The target was ribonuclease HI from Nitrososphaeria.

Target sequence: MAISVYVDGSGGPNGGFGYFVKETGESFYEKKPEITNNQAEYMAIIAALKKFVDSTDDIAIFSDSKNTISQLNHEFAINNEKLRELAREAWSLIGKYSKITLLWVPRKENLAGKMLGS

Starting nanobody, numbered sequentially along the chain: QVQLQESGGGLVQPGGSLRLSCAASGFKIGRQSSNWVRQAPGEGREWVSSIGPGPDQTYYADSVKGRFTIARDNVKNTLYLLMDSLKSDDTAVYYCARREPRKRGFFRIELSWGQGTQVTVSS

Predicted complex (target, then binder):
Amino acid sequence: MAISVYVDGSGGPNGGFGYFVKETGESFYEKKPEITNNQAEYMAIIAALKKFVDSTDDIAIFSDSKNTISQLNHEFAINNEKLRELAREAWSLIGKYSKITLLWVPRKENLAGKMLGS
Amino acid sequence: QVQLQESGGGLVQPGGSLRLSCAASGFKIGRQSSNWVRQAPGEGREWVSSIGPGPDQTYYADSVKGRFTIARDNVKNTLYLLMDSLKSDDTAVYYCARREPRKRGFFRIELSWGQGTQVTVSS
């Protein structure tokens, strides 16, 4: 019924992003050097949104980036154009869901960190 | 009770303009983010535009950017969507929606649905 998707991303020369599905153990990782930490967090969320957009289950996405969650939640402004582009992609995907939950968690509670090494 | 009521739709020719309104009651529209979504016949829902609590926090889907403007009047407690240069692909029922935060860092798009307002663009 409920699917818990933990995401994580990191920037820099060894940058990448991915997610971990708690209930199934499924994981995804894509290496993406030369992105910022914020871009990686958005890309991780977008990857999770794409994966489950046609699911009939209740989807919850967990991120340890308070900035990203607050920007997608419209609590923080997004002034960076690259991040605004990523936010628009995320909102387009979110709009296809009948119900979607995005939630911030502390880094120590982010299951994707253990799986993805961040 | 939280209520949202859409109005302002109609039949227009391509290139035409419309202004949609969403009257809100039971909450103050300026304290929360507000959204427009649309649904064409036989299609899933499509996010159109959002406005955040700050005055410069407006966002648009690529399909409408440059043609649509989202606006909010906090005195009238009303959300607007100003639509210019309308195309046949804009034909849909348009709904306004609000986010309902249930706890810190947690959100769900909660759609308070009226019947929506039909926009039909045909030559």
């Amino acid at each position: 019924m409920a699917i818990s998707v933990y995401v994580d991303g990191s920037g820099g020369p060894n940058g990448g992003f991915g997610y971990f599905v708690k209930e199934t153990g499924e994981s995804f990782y894509e290496k993406k050097p030369e992105i910022t930490n914020n871009q990686a967090e958005y890309m991780a969320i977008i990857a999770a949104l794409k994966k489950f957009v046609d699911s009939t289950d209740d989807i919850a996405i967990f991120s340890d980036s308070k900035n990203t969650i607050s920007q997608l939640n419209h609590e923080f402004a997004i002034n960076n154009e690259k991040l605004r582009e990523l936010a628009r992609e995320a909102w387009s995907l979110i709009g296809k869901y009948s119900k979607i939950t995005l939630l911030w968690v502390p880094r120590k509670e982010n299951l994707a960190g253990k799986m993805l090494g961040s | 009770q939280v209520q949202l009521q859409e109005s302002g739709g109609g039949l227009v020719q391509p290139g035409g303009s419309l202004r949609l309104s969403c009257a809100a009651s039971g909450f103050k529209i300026g304290r929360q983010s507000s959204n427009w979504v649309r649904q064409a016949p036989g299609e899933g829902r499509e996010w159109v535009s959002s406005i955040g609590p700050g005055p410069d926090q407006t966002y648009y889907a690529d399909s409408v950017k440059g043609r649509f403007t989202i606006a909010r009047d906090n005195v009238k407690n009303t959300l607007y969507l100003l639509m210019d240069s309308l195309k046949s692909d804009d034909t849909a029922v348009y709904y306004c929606a609000r986010r309902e935060p249930r706890k810190r860092g947690f959100f769900r798009i909660e759609l308070s649905w009226g019947q929506g307002t039909q926009v039909t663009v045909s030559s």

All structures and outcomes described here came from computational prediction, and none was measured.

With T58S, the binder was predicted to grip the target about as well as the starting design. This CDR2 residue hydrogen-bonded to target R84 through its backbone, and serine did the same. A main-chain bond makes little use of the side chain, which probably explains why the threonine methyl group was dispensable. The starting sequence remained the working design.

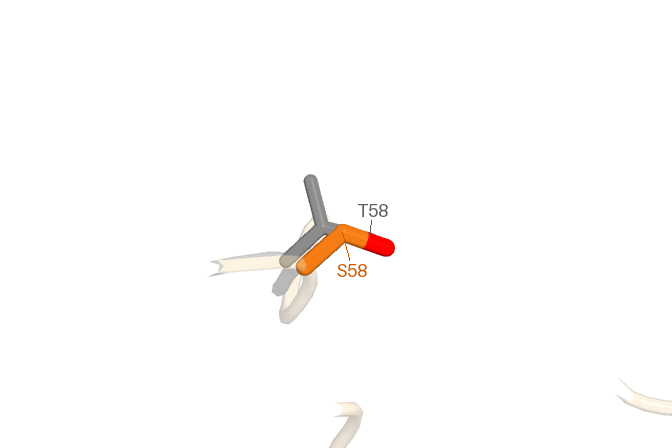
Binder mutation T58S, with no target residue near enough to draw; close-ups show the old side chain in gray, the new one in orange and target residues in blue. Only one of the repeated predictions is pictured each time, with dashes for its possible hydrogen bonds; the text counts only contacts that most of the models share.

There was reason to expect that S33F made binding weaker. The small CDR1 serine had rested against target H74, and the mutant could not be placed reliably on the target. A phenyl ring may have been too bulky for the space beside the histidine. The mutation was dropped.

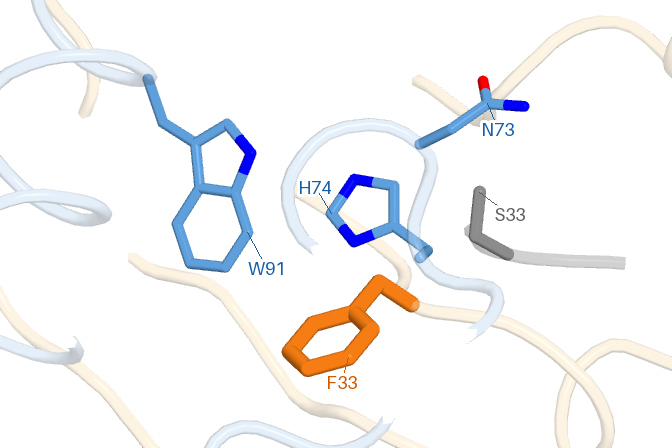
Binder mutation S33F beside target N73, H74 and W91.

With Y59R+R99K, the binder was expected to bind less tightly. Y59 in CDR2 had lain against target H74, R84 and W91, while R99 in CDR3 had hydrogen-bonded to target N73. The mutant's binding mode was uncertain. Replacing an aromatic ring with a positive charge near target R84 was one plausible cost, although the lysine could also have contributed. Neither mutation was kept.

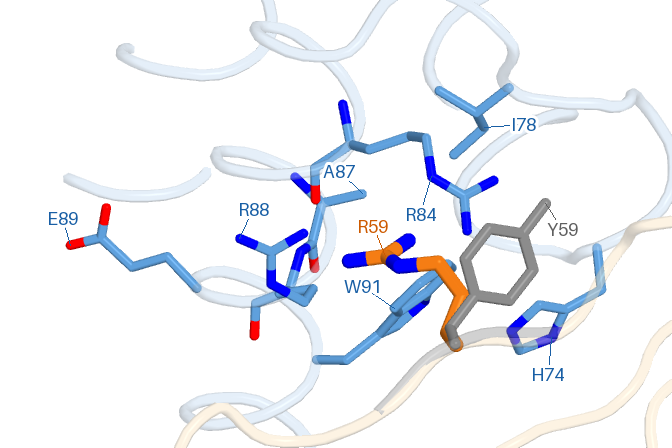
Y59R overlaid on the earlier pose, with target residues including H74, R84, R88 and W91.

With F106T+I109F, the binder gripped the target better in the prediction. Both CDR3 positions kept a partner: T106 still touched target L103, though it lacked the phenylalanine's contact with target T101, and F109 met target I94 as isoleucine had. The larger ring at 109 may have covered this nonpolar surface more fully, but the two effects could not be separated. This mutant became the working design.

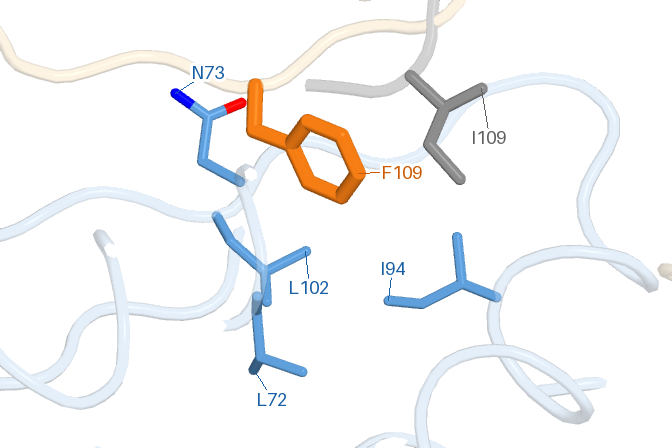
I109F near target L72, N73, I94 and L102, with the old binder overlaid on the new pose.

T106Y+F109G was expected to make binding much weaker. Binder T106 and F109 had contacted target L103 and I94, respectively, and no dependable arrangement emerged once they were replaced. Glycine removed a hydrophobic side chain and probably loosened the loop, though a penalty from the tyrosine could not be excluded. The working design was unchanged.

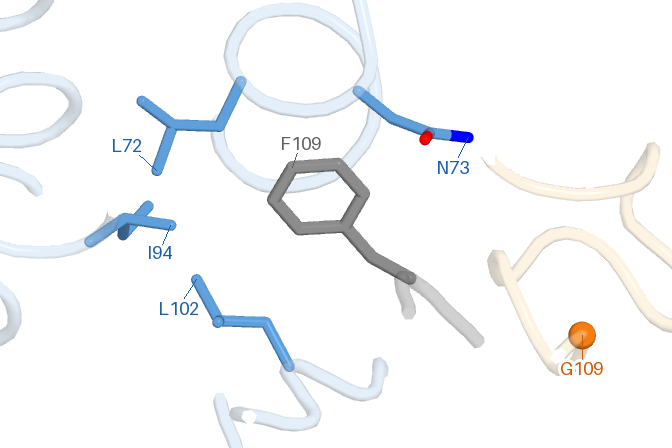
F109G overlaid on the earlier pose, with target L72, N73, I94 and L102.

With F107K+E110Q, the binder was expected to bind far less tightly. In the working design, F107 only grazed target L102, and E110 lay against target K99. The mutant had no well-defined placement, and those modest contacts did not account for the size of the loss. Adding a positive charge while removing a negative one may have been unfavorable near the target's lysines. The pair was discarded.

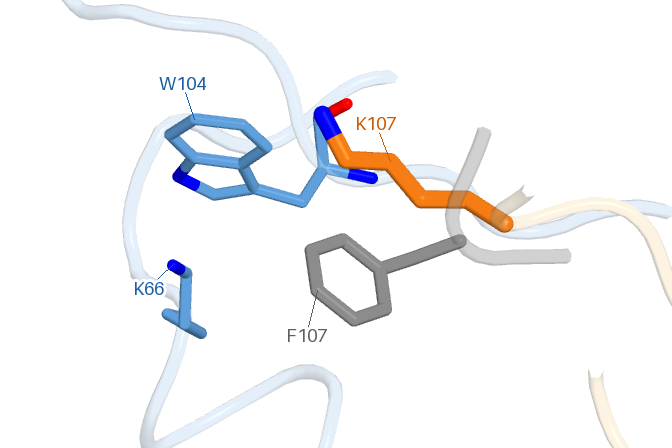
F107K overlaid on the earlier pose, with target K66 and W104.

With S33G+P53R, the modelled binder had a better grip on the target. Both original residues had touched target H74, the serine also forming a hydrogen bond. Afterward, G33 had no consistent partner, R53 in CDR2 only brushed target H74 and E75, and binder R102 lost its salt bridge to that glutamate. The contacts therefore did not explain the gain, although extra room at 33 or longer-range attraction between arginine and glutamate might have helped. Both mutations were carried forward.

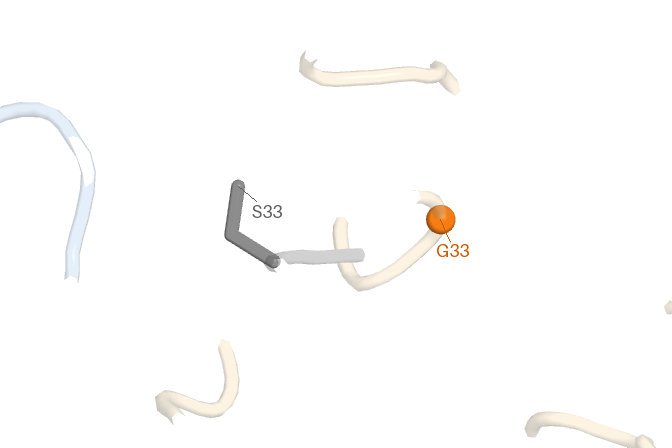
S33G, with the old binder overlaid on the new pose and no target residue near enough to draw.

There was reason to expect weaker binding from Q57E+R108G. E57 in CDR2 kept the contact with target A77 and added a hydrogen bond to the backbone of target I78 and a salt bridge with target R84. In CDR3, however, G108 replaced the arginine's contact with target K99 with only glancing ones. Binder F107 gained target I69 and W104, while binder F109 left target I94. The CDR3 losses may have outweighed the new bonds, and the pair was set aside.

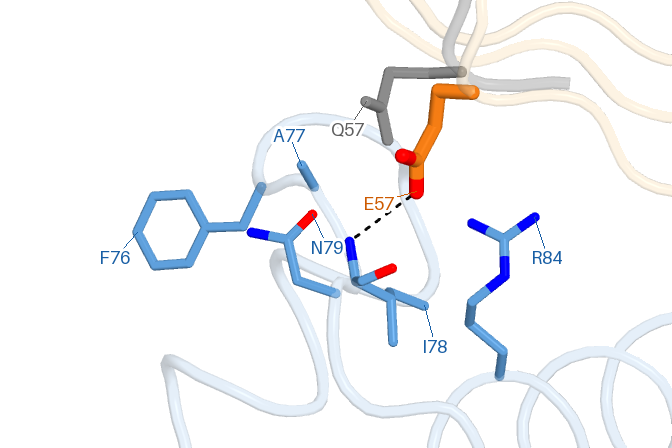
Q57E among target F76, A77, I78, N79 and R84.

With F107Y+E110Q, the binder was predicted to bind less tightly. F107 had nestled against target L72, N73 and L102, sharing a backbone hydrogen bond with L102; tyrosine lay against target I69 and E75 instead. Q110 only skimmed target K99, I100 and T101, whereas glutamate had rested on K99. The added hydroxyl may have disfavored the ring's former, largely nonpolar site, but its effect was not isolated. The working design stayed as it was.

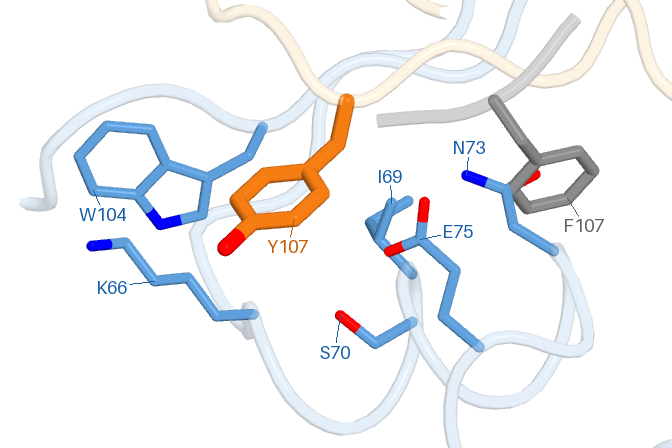
F107Y with target residues including I69, N73 and E75, the old binder overlaid on the new pose.

With N35S+G105A, the computed grip on the target was worse. Position 35 in CDR1 made only marginal contact with target H74 before and after. In CDR3, the backbone of G105 had hydrogen-bonded to target N73, whereas alanine found no stable partner, and binder F107 picked up a contact with target I69. Glycine may have allowed a loop shape less accessible to other residues. Neither mutation was retained.

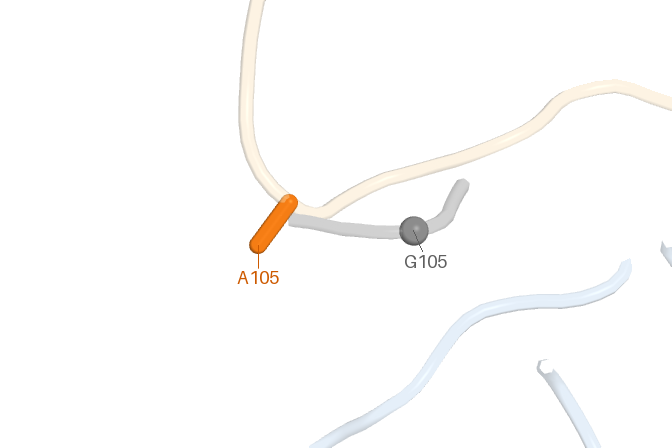
G105A, with the old binder overlaid on the new pose and no target residue within drawing distance.

G52V+G105T was predicted to make binding much weaker. V52 in CDR2 pressed against target H74, which glycine had hardly reached. T105 exchanged the backbone bond to target N73 for one to target W104 and also touched target K66. Elsewhere, binder R53, Q57 and F107 gained contacts, while binder T58 lost its bond to target R84. These changes did not readily explain so large a decline, though replacing the glycines might have strained the loops. The mutant was rejected.

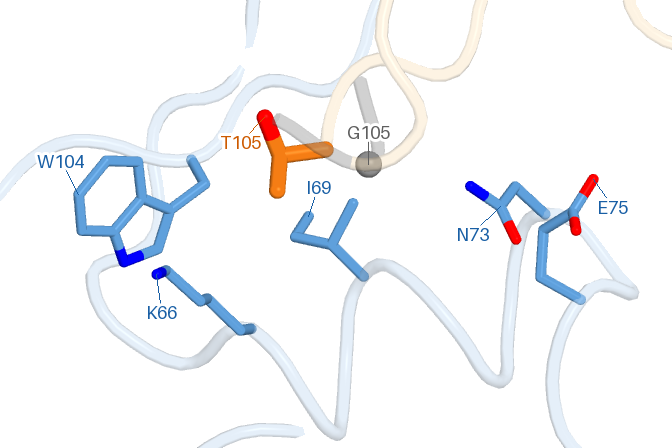
G105T with target K66, I69, N73, E75 and W104.

With R99T+E110Q, the binder was expected to bind more tightly. T99 kept the arginine's contact with target N73 but not with H74, and Q110 lightly touched target S98 where glutamate had leaned on target K99. The sparser contacts offered no clear reason for the improvement. A compact residue at 99 may have eased crowding, but E110Q, previously seen in two poorer mutants, was never tested alone. Both mutations entered the working design.

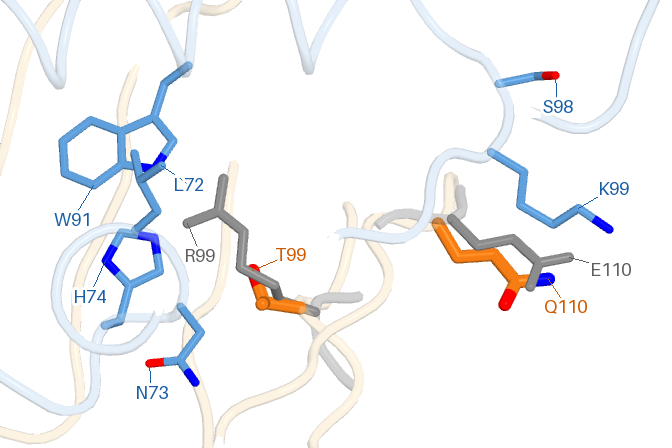
Binder mutations R99T and E110Q with target residues including N73, H74, S98 and K99.

With F107N+F109N, the binder was predicted to grip the target far worse. F107 had contacted target L72, N73 and L102, and F109 had contacted target I94 and G95; their backbones had bonded to target L102 and I100, respectively. The mutant yielded no trustworthy pose. Small polar amides were probably poor substitutes for rings that buried nonpolar surface, and both phenylalanines were kept.

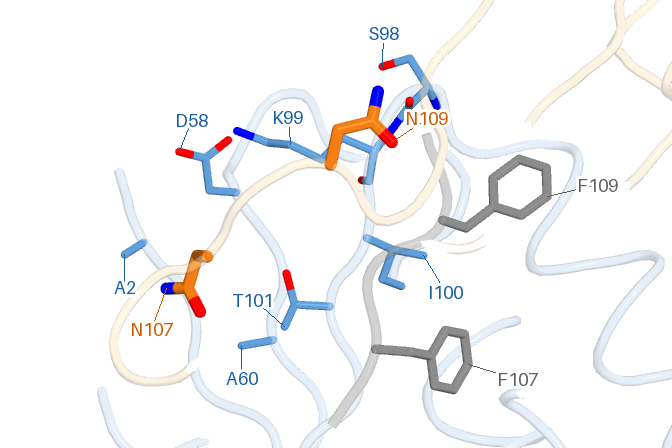
F107N and F109N overlaid on the earlier pose, with target residues including S98, K99, I100 and T101.

There was reason to expect that T106R made binding stronger. Threonine had sat against target L103, whereas arginine hydrogen-bonded to the backbone of target W104, and the binder shifted. Binder R102 regained its salt bridge with target E75, and framework K65 moved away from the like charge of target R88. Binder F107 gained target K66 and left target L72, while binder G105 lost its bond to target N73. Arginine's long reach and hydrogen-bond donors may have favored a pose with better-matched charges. This single mutation was adopted.

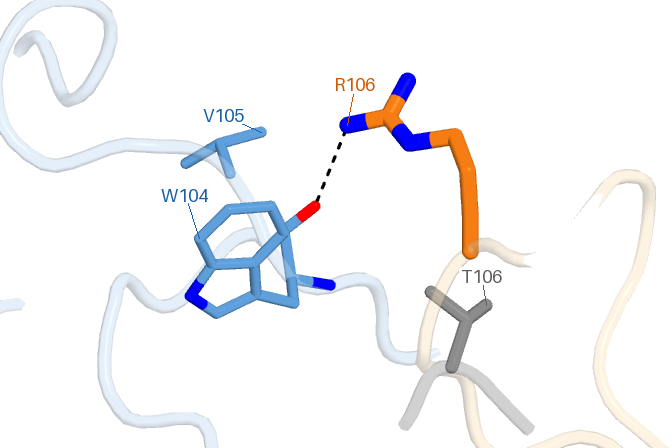
T106R beside target W104 and V105, with the old binder overlaid on the new pose.

With Y59V, the binder was expected to bind far less tightly. Tyrosine had spanned target H74, I78, R84 and W91, while valine reached only target R88 and W91. The pose moved, binder R106 and F107 lost their hydrogen bonds to target W104, and F107 settled against target L72, N73 and I94. The broad ring in CDR2 thus appeared to help position the whole interface, including CDR3. Y59 was retained.

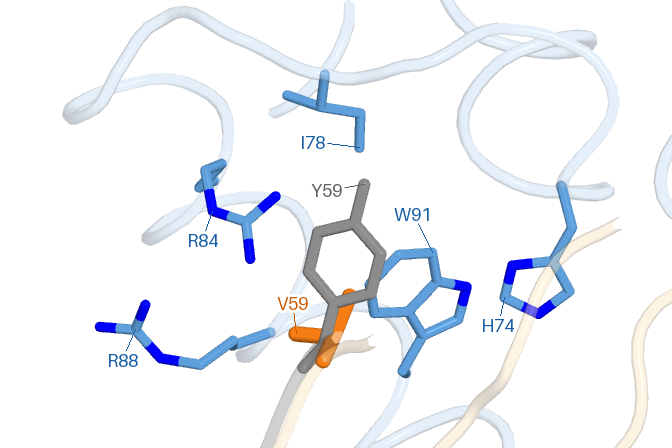
Y59V among target H74, I78, R84, R88 and W91.

With R53S+F109W, the modelled grip was far worse. S53 scarcely reached target E75, against which arginine had rested. F109 had fitted among target L72, N73, W91, I94 and L102; tryptophan instead lay along target I94, G95, Y97 and I100, with its backbone bond moving from L102 to I100. Despite new hydrogen bonds from the tryptophan, binder T99 lost target N73 and binder F107 lost its bond to target W104. The indole may have been too large for the phenylalanine's site, although R53S could have shared the cost. The pair was dropped.

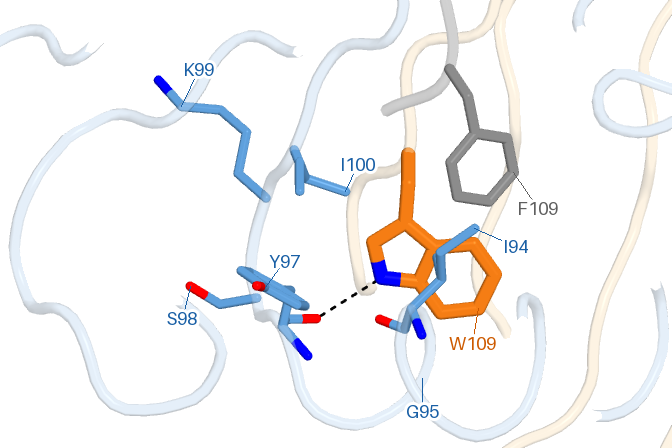
F109W with target residues including I94, G95, Y97 and I100, the old binder overlaid on the new pose.

R53Y+F107M was expected to make binding weaker. Y53 kept the contact with target E75 and added packing and a backbone bond with target H74. M107 preserved the backbone bond to target W104, but its side chain met target I69 and S70 rather than K66 and W104. Binder R102 no longer lay against target E75, binder R108 lost its backbone bond to target N73, and binder F109 left target W91. These surrounding losses may have outweighed the local gains, and neither mutation was kept.

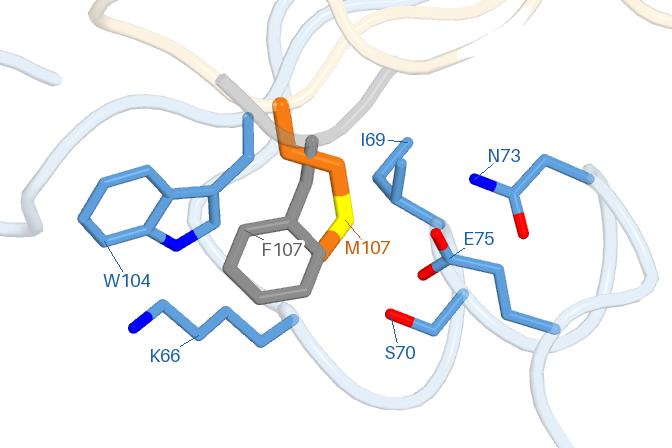
F107M with target K66, I69, S70, N73, E75 and W104.

The best design overall was the one obtained with T106R, which carried S33G+P53R+R99T+F106R+I109F+E110Q relative to the start. It was predicted to bind far better than the starting nanobody, with a confidently modelled interface.

Final sequence: QVQLQESGGGLVQPGGSLRLSCAASGFKIGRQGSNWVRQAPGEGREWVSSIGRGPDQTYYADSVKGRFTIARDNVKNTLYLLMDSLKSDDTAVYYCARTEPRKRGRFRFQLSWGQGTQVTVSS

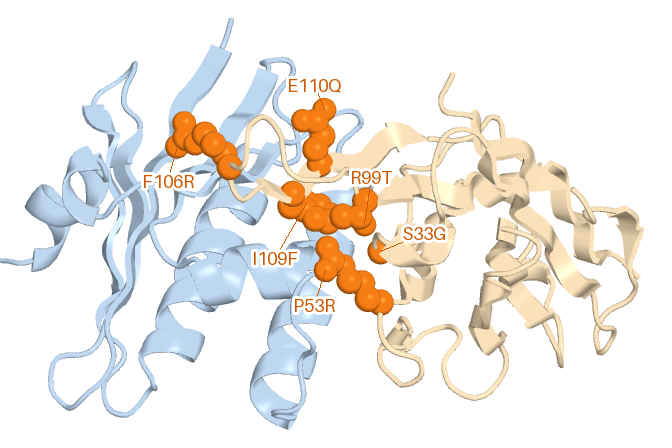
The whole final complex, with the target in pale blue, the binder in pale orange and side chains that differ from the start as orange spheres.

The predictions favored a binder built around aromatic packing and backbone hydrogen bonds. Binder Y59 covered target H74, I78, R84 and W91, and framework W47, never varied, lay against target R88, W91 and S92. In CDR3, F107 and F109 bonded to the backbone of a target strand at W104 and L102, with the F109 ring filling the largely nonpolar site around target L72, W91 and I94. Arginine was preferred to threonine at binder position 106, where it reached the same strand. The favored design also had small residues at 33 and 99, arginines at 53 and 102 near target E75, and Q110 hydrogen-bonded to target T101, although the mutations among these arrived only in pairs.

The clearest changes to avoid were a bulky ring at binder position 33 and loss of the ring at 59. Paired mutations also argued, less directly, against replacing F107, putting glycine, asparagine or tryptophan at 109, or adding side chains at G52 and G105. New local contacts were not enough on their own: the predictions favored keeping Y59 and both CDR3 phenylalanines seated together on the target.